Engineer: The target is a type-4 uracil-DNA glycosylase from Prochlorococcus: MKRLVIGRGSVFADLLIIGEAPGAQEDLEGKPYVGKSGKLLNELLIQAGIDYKKDVYFCNVIKCRPPNNRKPTAREINIHKPWLLQQIKLVDPKFILLTGSTAMRAILEVKDPISNLRGQWIKQDGREIMIIFHPSYLLRFPSKEINKPYHLTLKDLENVSDRLYAV

The starting design is a 63-residue minibinder: QSPEERLLQRIIEILTGEDRDRFPPEMIDRVRELLSEYKRNPDNQEALRELFEMYKELIRILQ

The predicted pose of the binder on its target:
Amino acid sequence: MKRLVIGRGSVFADLLIIGEAPGAQEDLEGKPYVGKSGKLLNELLIQAGIDYKKDVYFCNVIKCRPPNNRKPTAREINIHKPWLLQQIKLVDPKFILLTGSTAMRAILEVKDPISNLRGQWIKQDGREIMIIFHPSYLLRFPSKEINKPYHLTLKDLENVSDRLYAV
Amino acid sequence: QSPEERLLQRIIEILTGEDRDRFPPEMIDRVRELLSEYKRNPDNQEALRELFEMYKELIRILQ
Repeated sequence: MKRLVIGRGSVFADLLIIGEAPGAQEDLEGKPYVGKSGKLLNELLIQAGIDYKKDVYFCNVIKCRPPNNRKPTAREINIHKPWLLQQIKLVDPKFILLTGSTAMRAILEVKDPISNLRGQWIKQDGREIMIIFHPSYLLRFPSKEINKPYHLTLKDLENVSDRLYAV
Repeated sequence: QSPEERLLQRIIEILTGEDRDRFPPEMIDRVRELLSEYKRNPDNQEALRELFEMYKELIRILQ
């Protein structure tokens, strides 16, 4: 039986971070972003100057771990999307950060590859949306060289930090 | 964290949890309005009081 992993973080958060789905550690603990990908994201948030304990709420498109950590199907996304949209409505963030293609396509009606949209701000429904690579992609391609996924993602998060803490 | 933050977190958990479909849309809309009002002004004690009354109603529906 898979555990529901709904979300965690500050209910006063101005930044909502949306990932793809719970992994094994998240399923075990019932909390999003506690596995390897989540730990890497937390480290990047800290490096970018974001106080994720105070300013961030975390959730995923899919609330249950997919079998064998496979990518969610379109049917699963459609089933969970009204749930995700209600979370967004209730948390009411000023900023949304979409991590990876699943989150991007669940929220936006775009056909572009994620590499074309990452690092750009999109305004939708009175909120500002930023797109980054999913942290699991960075785990597969861990080089920190300029213009590699790690470096690009840190730059994207610094952009988020600048906007989140602007006067 | 604060008792207020725990209350709001619990309300959000209930409304986005397994029983989310038990609640009338107008109740969800009212909670959303109150959460927004309280977030914009955490000194708004009336919004906080109404949120607590909404929480008690949510619990009653689950029983």

How does it sit?

Analyst: All structures and outcomes here come from comparing computer predictions, not from measurement. The binder uses its first two helices and the loop between them. Its Glu5, Leu8, Gln9, Ile12 and Tyr38 gather around the target's hydrophobic Val11 and Phe12. Binder Lys39 also touches Phe12, hydrogen-bonds to nearby backbone and forms a salt bridge with target Asp14. Binder Leu15, Thr16, Arg20, Ile28, Asp29 and Arg32 line the target helix carrying Trp83 and Leu90.

Engineer: Does the P42R candidate lose affinity for the target?

Analyst: No, it gains predicted affinity and becomes the template for further mutations. In the loop after binder helix 2, Pro42 has no lasting contact, whereas arginine reaches target Phe12. A long, cationic side chain plausibly suits that aromatic ring.

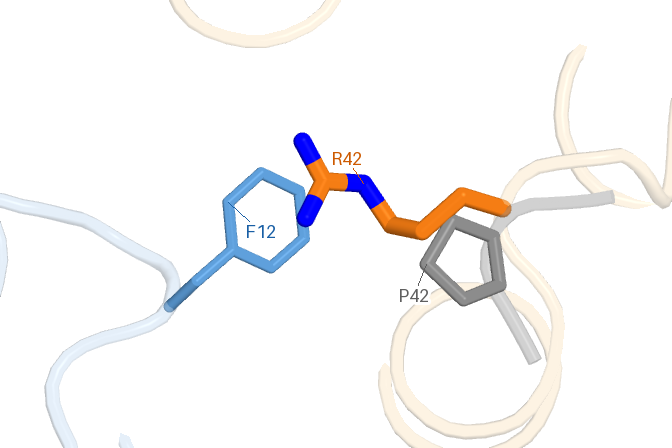
P42R beside target Phe12, with the old side chain gray, the new one orange and the target blue. Only one of the repeated predictions is pictured each time, with dashes for its possible hydrogen bonds; some don't hold up in repeat predictions, and the text doesn't count them.

Engineer: After E5R, I12Q and K39R, does the binder bind more or less avidly?

Analyst: Far less avidly, the predictions suggest, so the template stays. All three original residues touch target Val11 or Phe12, and the candidate cannot be placed reliably. Making Ile12 polar may spoil hydrophobic packing, but no mutation is isolated.

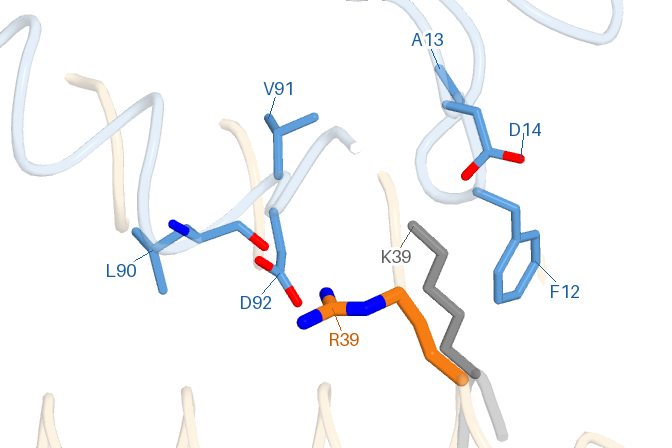
K39R laid onto the template's pose, near target Phe12, Asp14 and Asp92.

Engineer: Is I28R with R32Q a neutral change for binding?

Analyst: No, it's predicted to be detrimental and is dropped. On binder helix 2, Arg28 rests against target Gln86, which isoleucine only grazes. Gln32 keeps arginine's contact with target Lys89, adds Leu90 and hydrogen-bonds to Gln86. These added contacts don't explain the loss.

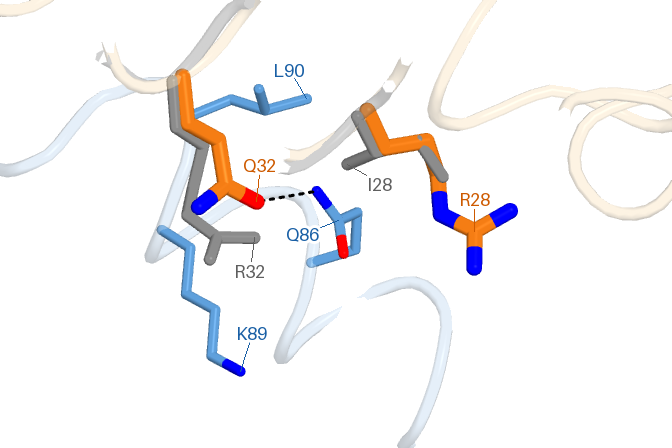
I28R and R32Q with target Gln86, Lys89 and Leu90.

Engineer: What do Q1M, T16S and F52A do to the strength of the complex?

Analyst: They weaken it in the model and are set aside. At the end of binder helix 1, Ser16 still touches target Gln87 but lacks threonine's backbone hydrogen bond to Trp83. Binder positions 1 and 52 make no steady contact either way, though removing a ring from helix 3 could loosen the fold.

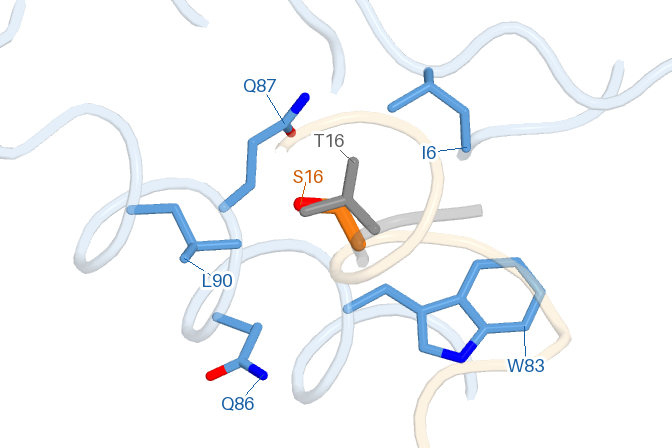
T16S among target Trp83, Gln87 and Leu90.

Engineer: Does the candidate with L8A, I12Y and R42Q lose affinity?

Analyst: Yes, the predicted loss is large, with no dependable binding pose, so the template stands. The original binder residues together cover target Val11 and Phe12. Alanine may leave a gap, tyrosine may crowd the patch, and glutamine may forfeit arginine's ring contact.

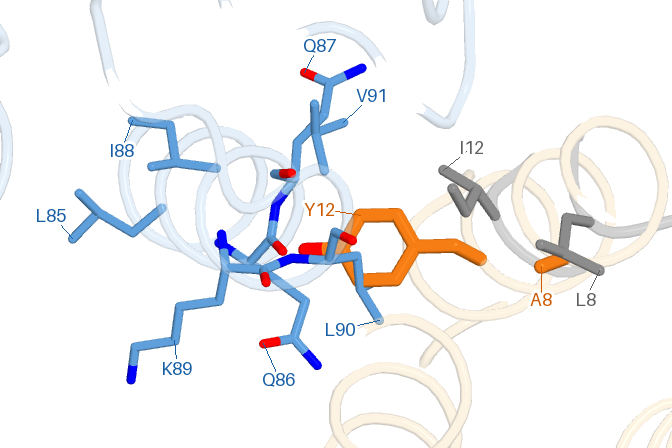
L8A and I12Y laid onto the template's pose, with target Gln87, Leu90 and Val91.

Engineer: After Y38R, is binding more or less avid?

Analyst: Apparently neither; predicted binding is about the same, and tyrosine stays. Either side chain lies against target Phe12 from binder helix 2, so a ring seems optional here. Elsewhere, binder Gln9 trades target Val11 for hydrogen bonds to Gly7 and Tyr57, while binder Thr16 loses its bond to target Trp83.

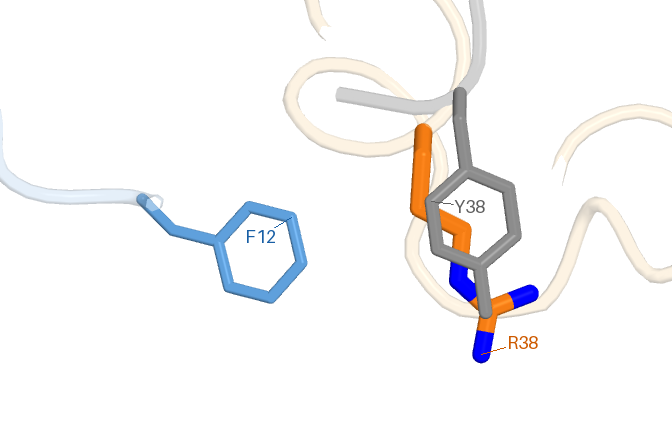
Y38R next to target Phe12.

Engineer: Is E13T neutral as far as binding goes?

Analyst: No, it's computed to be detrimental and isn't kept. Neither residue touches the target steadily, so contacts offer no explanation. Threonine branches close to the backbone and may suit binder helix 1 poorly.

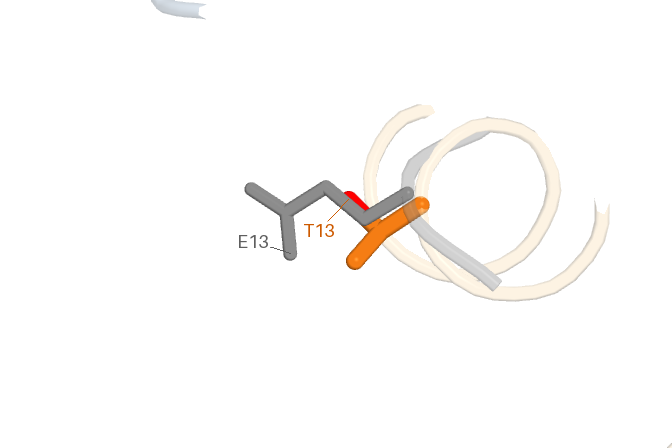
E13T, with no target residue close enough to draw.

Engineer: What does E18P do to the strength of the complex?

Analyst: It's predicted to weaken it, so the template is unchanged. Proline keeps glutamate's contact with target Leu4, but binder Thr16 loses its backbone bond to target Trp83 and touches Gln86. The stiffer loop may shift its neighbours.

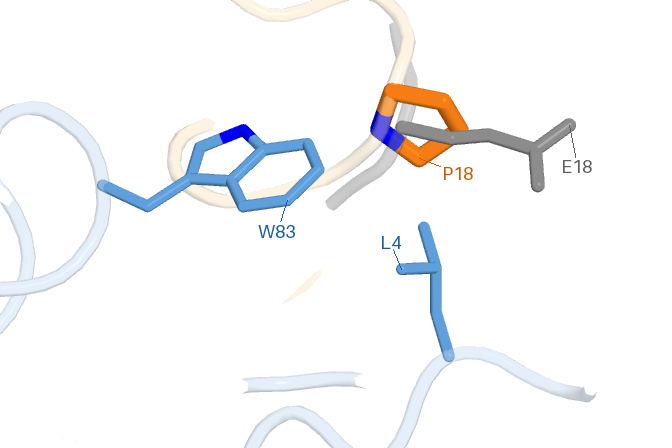
E18P with target Leu4 and Trp83.

Engineer: Does combining T16S, E18P and D19A cost affinity?

Analyst: No, predicted affinity rises greatly, and this becomes the template. Binder Pro18 now meets target Trp83 as well as Leu4, Ser16 retains target Gln87, and position 19 still has no steady partner. Binder Gln9 leaves target Val11 to hydrogen-bond with Tyr57 and the Gly7 backbone.

Proline's ring suits an aromatic face, yet E18P alone and T16S in other company both fare worse. The mutations may reshape the loop together, or D19A may contribute independently.

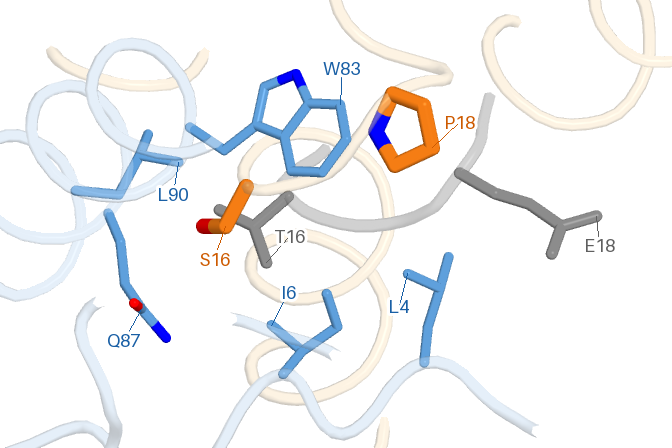
T16S and E18P near target Leu4, Trp83 and Gln87.

Engineer: After E13I, P18A and Y38R, does it bind more or less avidly?

Analyst: Much less avidly in the model, so none is kept. Binder Ile13 touches target Ile6, as Glu13 does in this template. But Ala18 only brushes target Leu4 and Trp83, Arg38 scarcely reaches target Phe12, and binder Gln9 loses its bond to target Gly7. Thinner packing at both aromatic residues may be responsible.

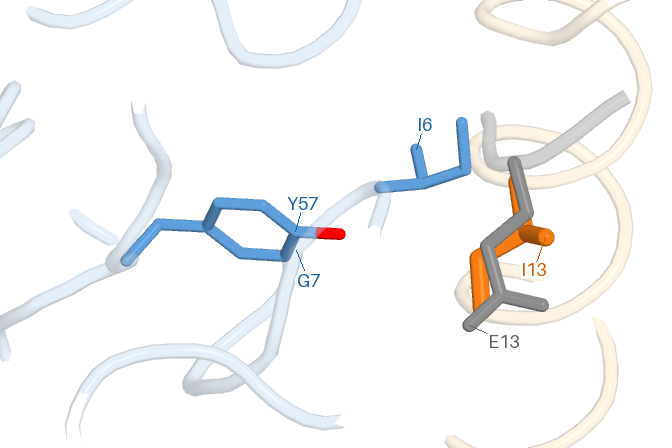
E13I with target Ile6, Gly7 and Tyr57.

Engineer: Is L8I with R20M a neutral change?

Analyst: No, it's predicted to be beneficial, and both join the template. Binder Ile8 covers target Val11 and Phe12 as leucine does, and Met20 in the loop keeps arginine's contacts with target Pro82, Trp83 and Gln86. Binder Gly17 gains a backbone hydrogen bond to Trp83, while Ile12 slips off target Val91. Uncharged methionine may better suit those proline and tryptophan rings, though the credit can't be divided.

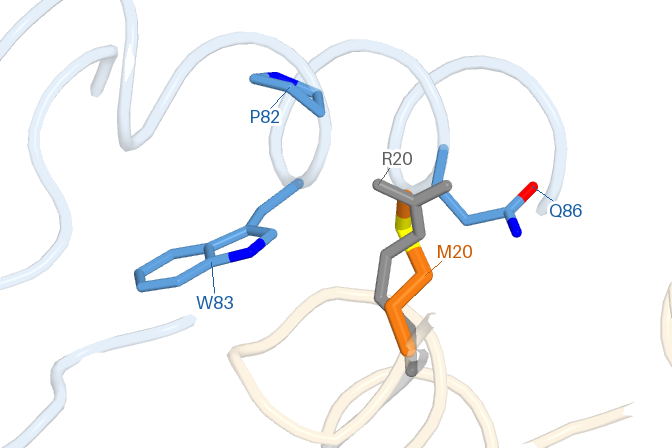
R20M beside target Pro82, Trp83 and Gln86.

Engineer: What do E13S and R22K do to the complex's strength?

Analyst: Nothing notable is predicted, and the template stays. Binder Ser13 touches target Ile6 as glutamate does, suggesting that contact needs no charge. Binder loop position 22 has no steady partner with either basic residue.

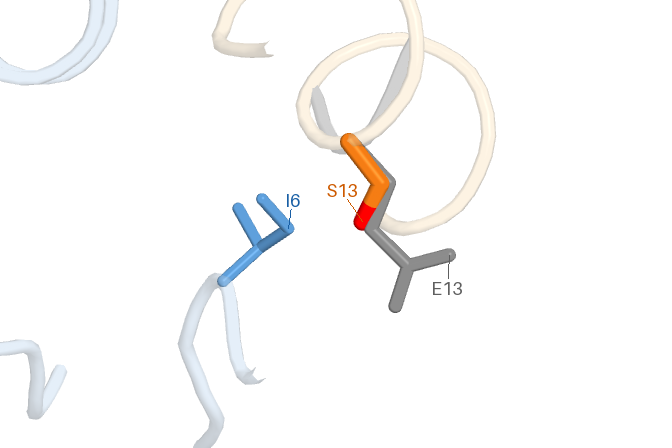
E13S next to target Ile6.

Engineer: Does the candidate with R32F and K39V lose affinity?

Analyst: Yes, predicted affinity falls sharply, and it is discarded. No trustworthy pose emerges. In the template, Arg32 lies against target Lys89, while Lys39 touches target Phe12, pairs with Asp14 and bonds to the Ala13 and Asp92 backbones. Valine cannot supply those polar links, a plausible cause, although R32F may contribute.

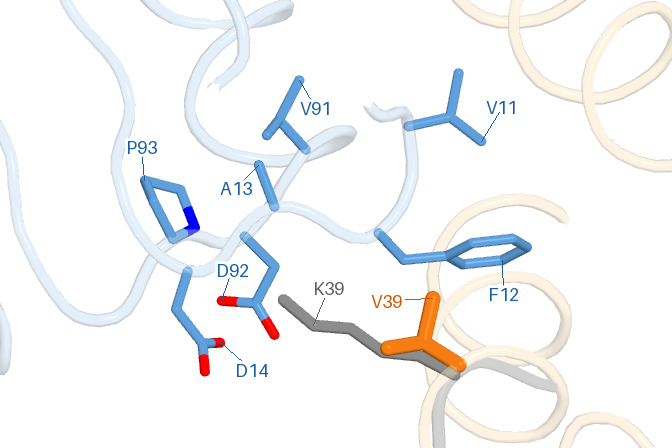
K39V laid onto the template's pose, near target Phe12, Ala13, Asp14 and Asp92.

Engineer: After I12L, S16F and P18W, is binding more or less avid?

Analyst: Far less avid, by prediction, so the template holds. Binder Leu12 adds target Leu90 to its Val11 contact, and Phe16 reaches beyond target Gln87 to Ile6, Leu90 and Trp83. However, Trp18 loses proline's hold on target Leu4 and Trp83, and binder Gln9 loses its hydrogen bonds. The extra bulk may displace the loop.

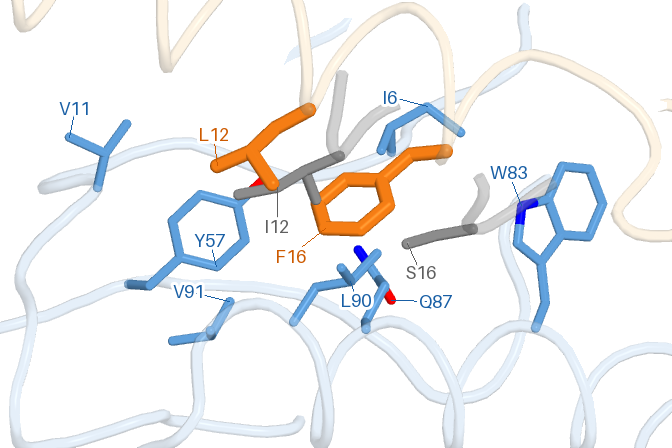
I12L and S16F among target Ile6, Val11, Trp83 and Leu90.

Engineer: Are E5I, R32P and L35T neutral together?

Analyst: Yes, about neutral in the model, and they aren't adopted. Binder Ile5 keeps target Phe12 but loses Val11. On helix 2, Pro32 adds target Leu90 to Lys89, and Thr35 replaces leucine's packing on Leu90 with a hydrogen bond to its backbone. Binder Asp21 gains a bond to target Trp83 as Gln9 loses its own bonds, so gains and losses may cancel.

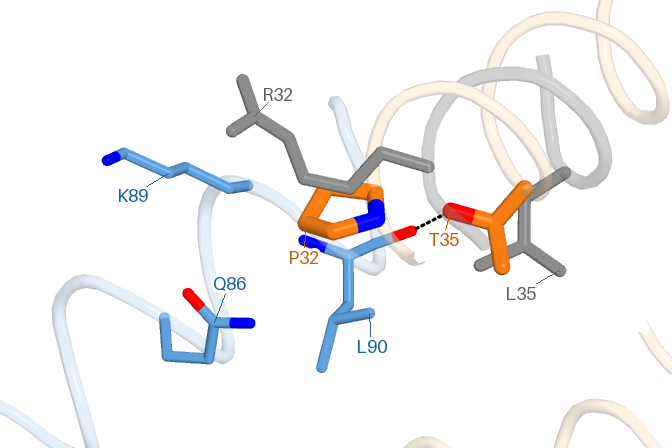
R32P and L35T with target Gln86, Lys89 and Leu90.

Engineer: What does K39R alone do to the strength of the complex?

Analyst: Nothing notable in the prediction, so lysine remains. Binder Arg39 still touches target Phe12 and exchanges lysine's salt bridge and hydrogen bonds for bonds to the target backbone at Val11, Leu90 and Val91. A long, positive hydrogen-bond donor seems to matter more than the particular partners.

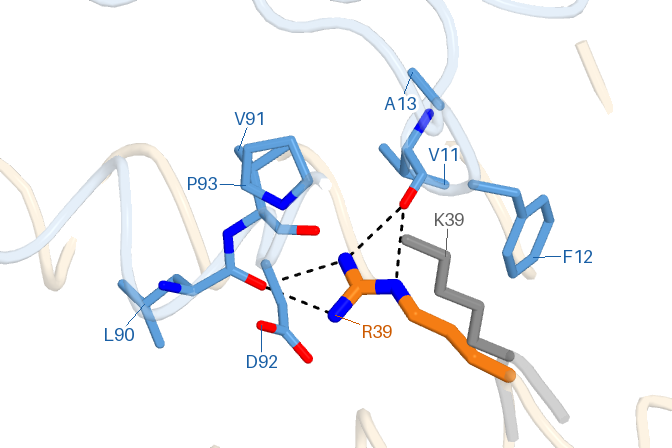
K39R among target Val11, Phe12, Leu90 and Val91.

Engineer: Does the candidate with I12V, L15R and G17Y lose affinity?

Analyst: Yes, a large loss is predicted, with no reliable placement, and it is dropped. Valine may reach target Val11 less well than Ile12, arginine puts charge where Leu15 meets target Leu90, and tyrosine may distort the loop where Gly17 bonds to target Trp83. Any could contribute.

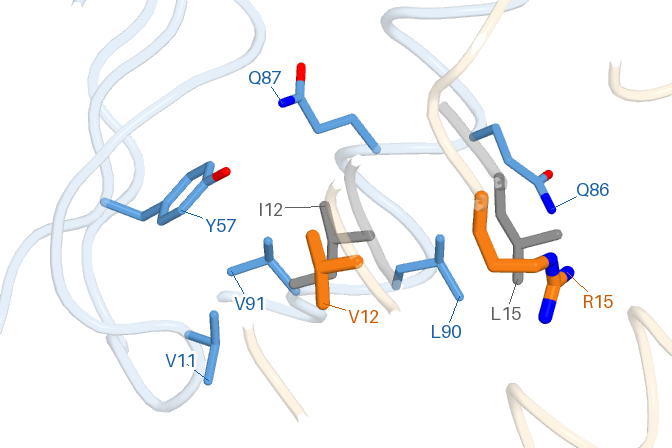
I12V and L15R laid onto the template's pose, near target Val11, Gln87 and Leu90.

Engineer: After D21E, does the binder bind more or less avidly?

Analyst: Apparently neither; modelled binding looks unchanged, and aspartate stays. Neither acid makes lasting target contact from this binder loop position, which fits that result.

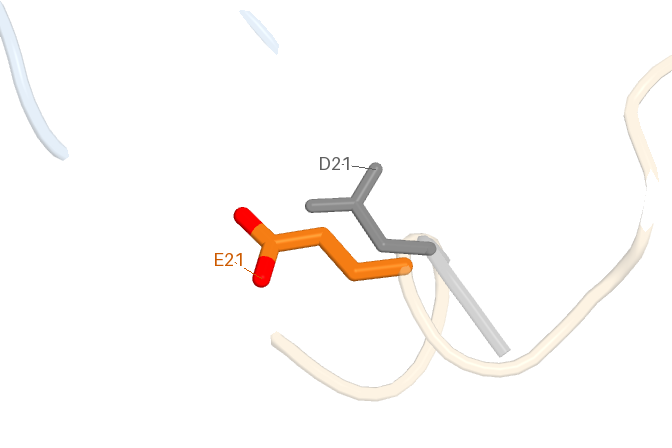
D21E, with no target residue near enough to show.

Engineer: Which design comes out best overall?

Analyst: The one carrying L8I, T16S, E18P, D19A, R20M and P42R: QSPEERLIQRIIEILSGPAMDRFPPEMIDRVRELLSEYKRNRDNQEALRELFEMYKELIRILQ

It is predicted to bind far better than the start, with a confidently modelled interface.

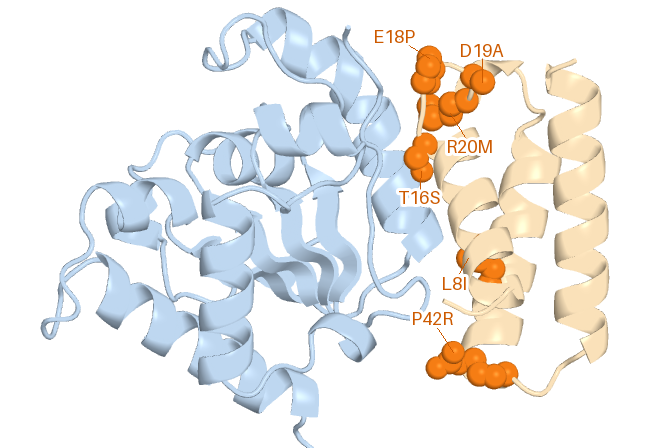
The whole final complex, target pale blue and binder pale orange, with side chains that differ from the start as orange spheres.

Engineer: What does this target want from a binder?

Analyst: The predictions favor covering target Val11 and Phe12 with aliphatic side chains at binder positions 8 and 12, flanked by Tyr38 and Arg42, with lysine or arginine at 39 bonding to target backbone. Around target Trp83, they favor the binder combination of Ser16, Gly17, Pro18, Ala19 and Met20, with Leu15 against target Leu90. Binder Gln9's hydrogen bonds appear dispensable, and positions 21 and 22 tolerate conservative swaps.

They disfavor threonine at binder position 13, and candidates that replace Ile12, charge position 15, crowd the loop with aromatics or put valine at 39, though those warnings rest on combined mutations. Extra contacts alone do not reliably improve predicted binding.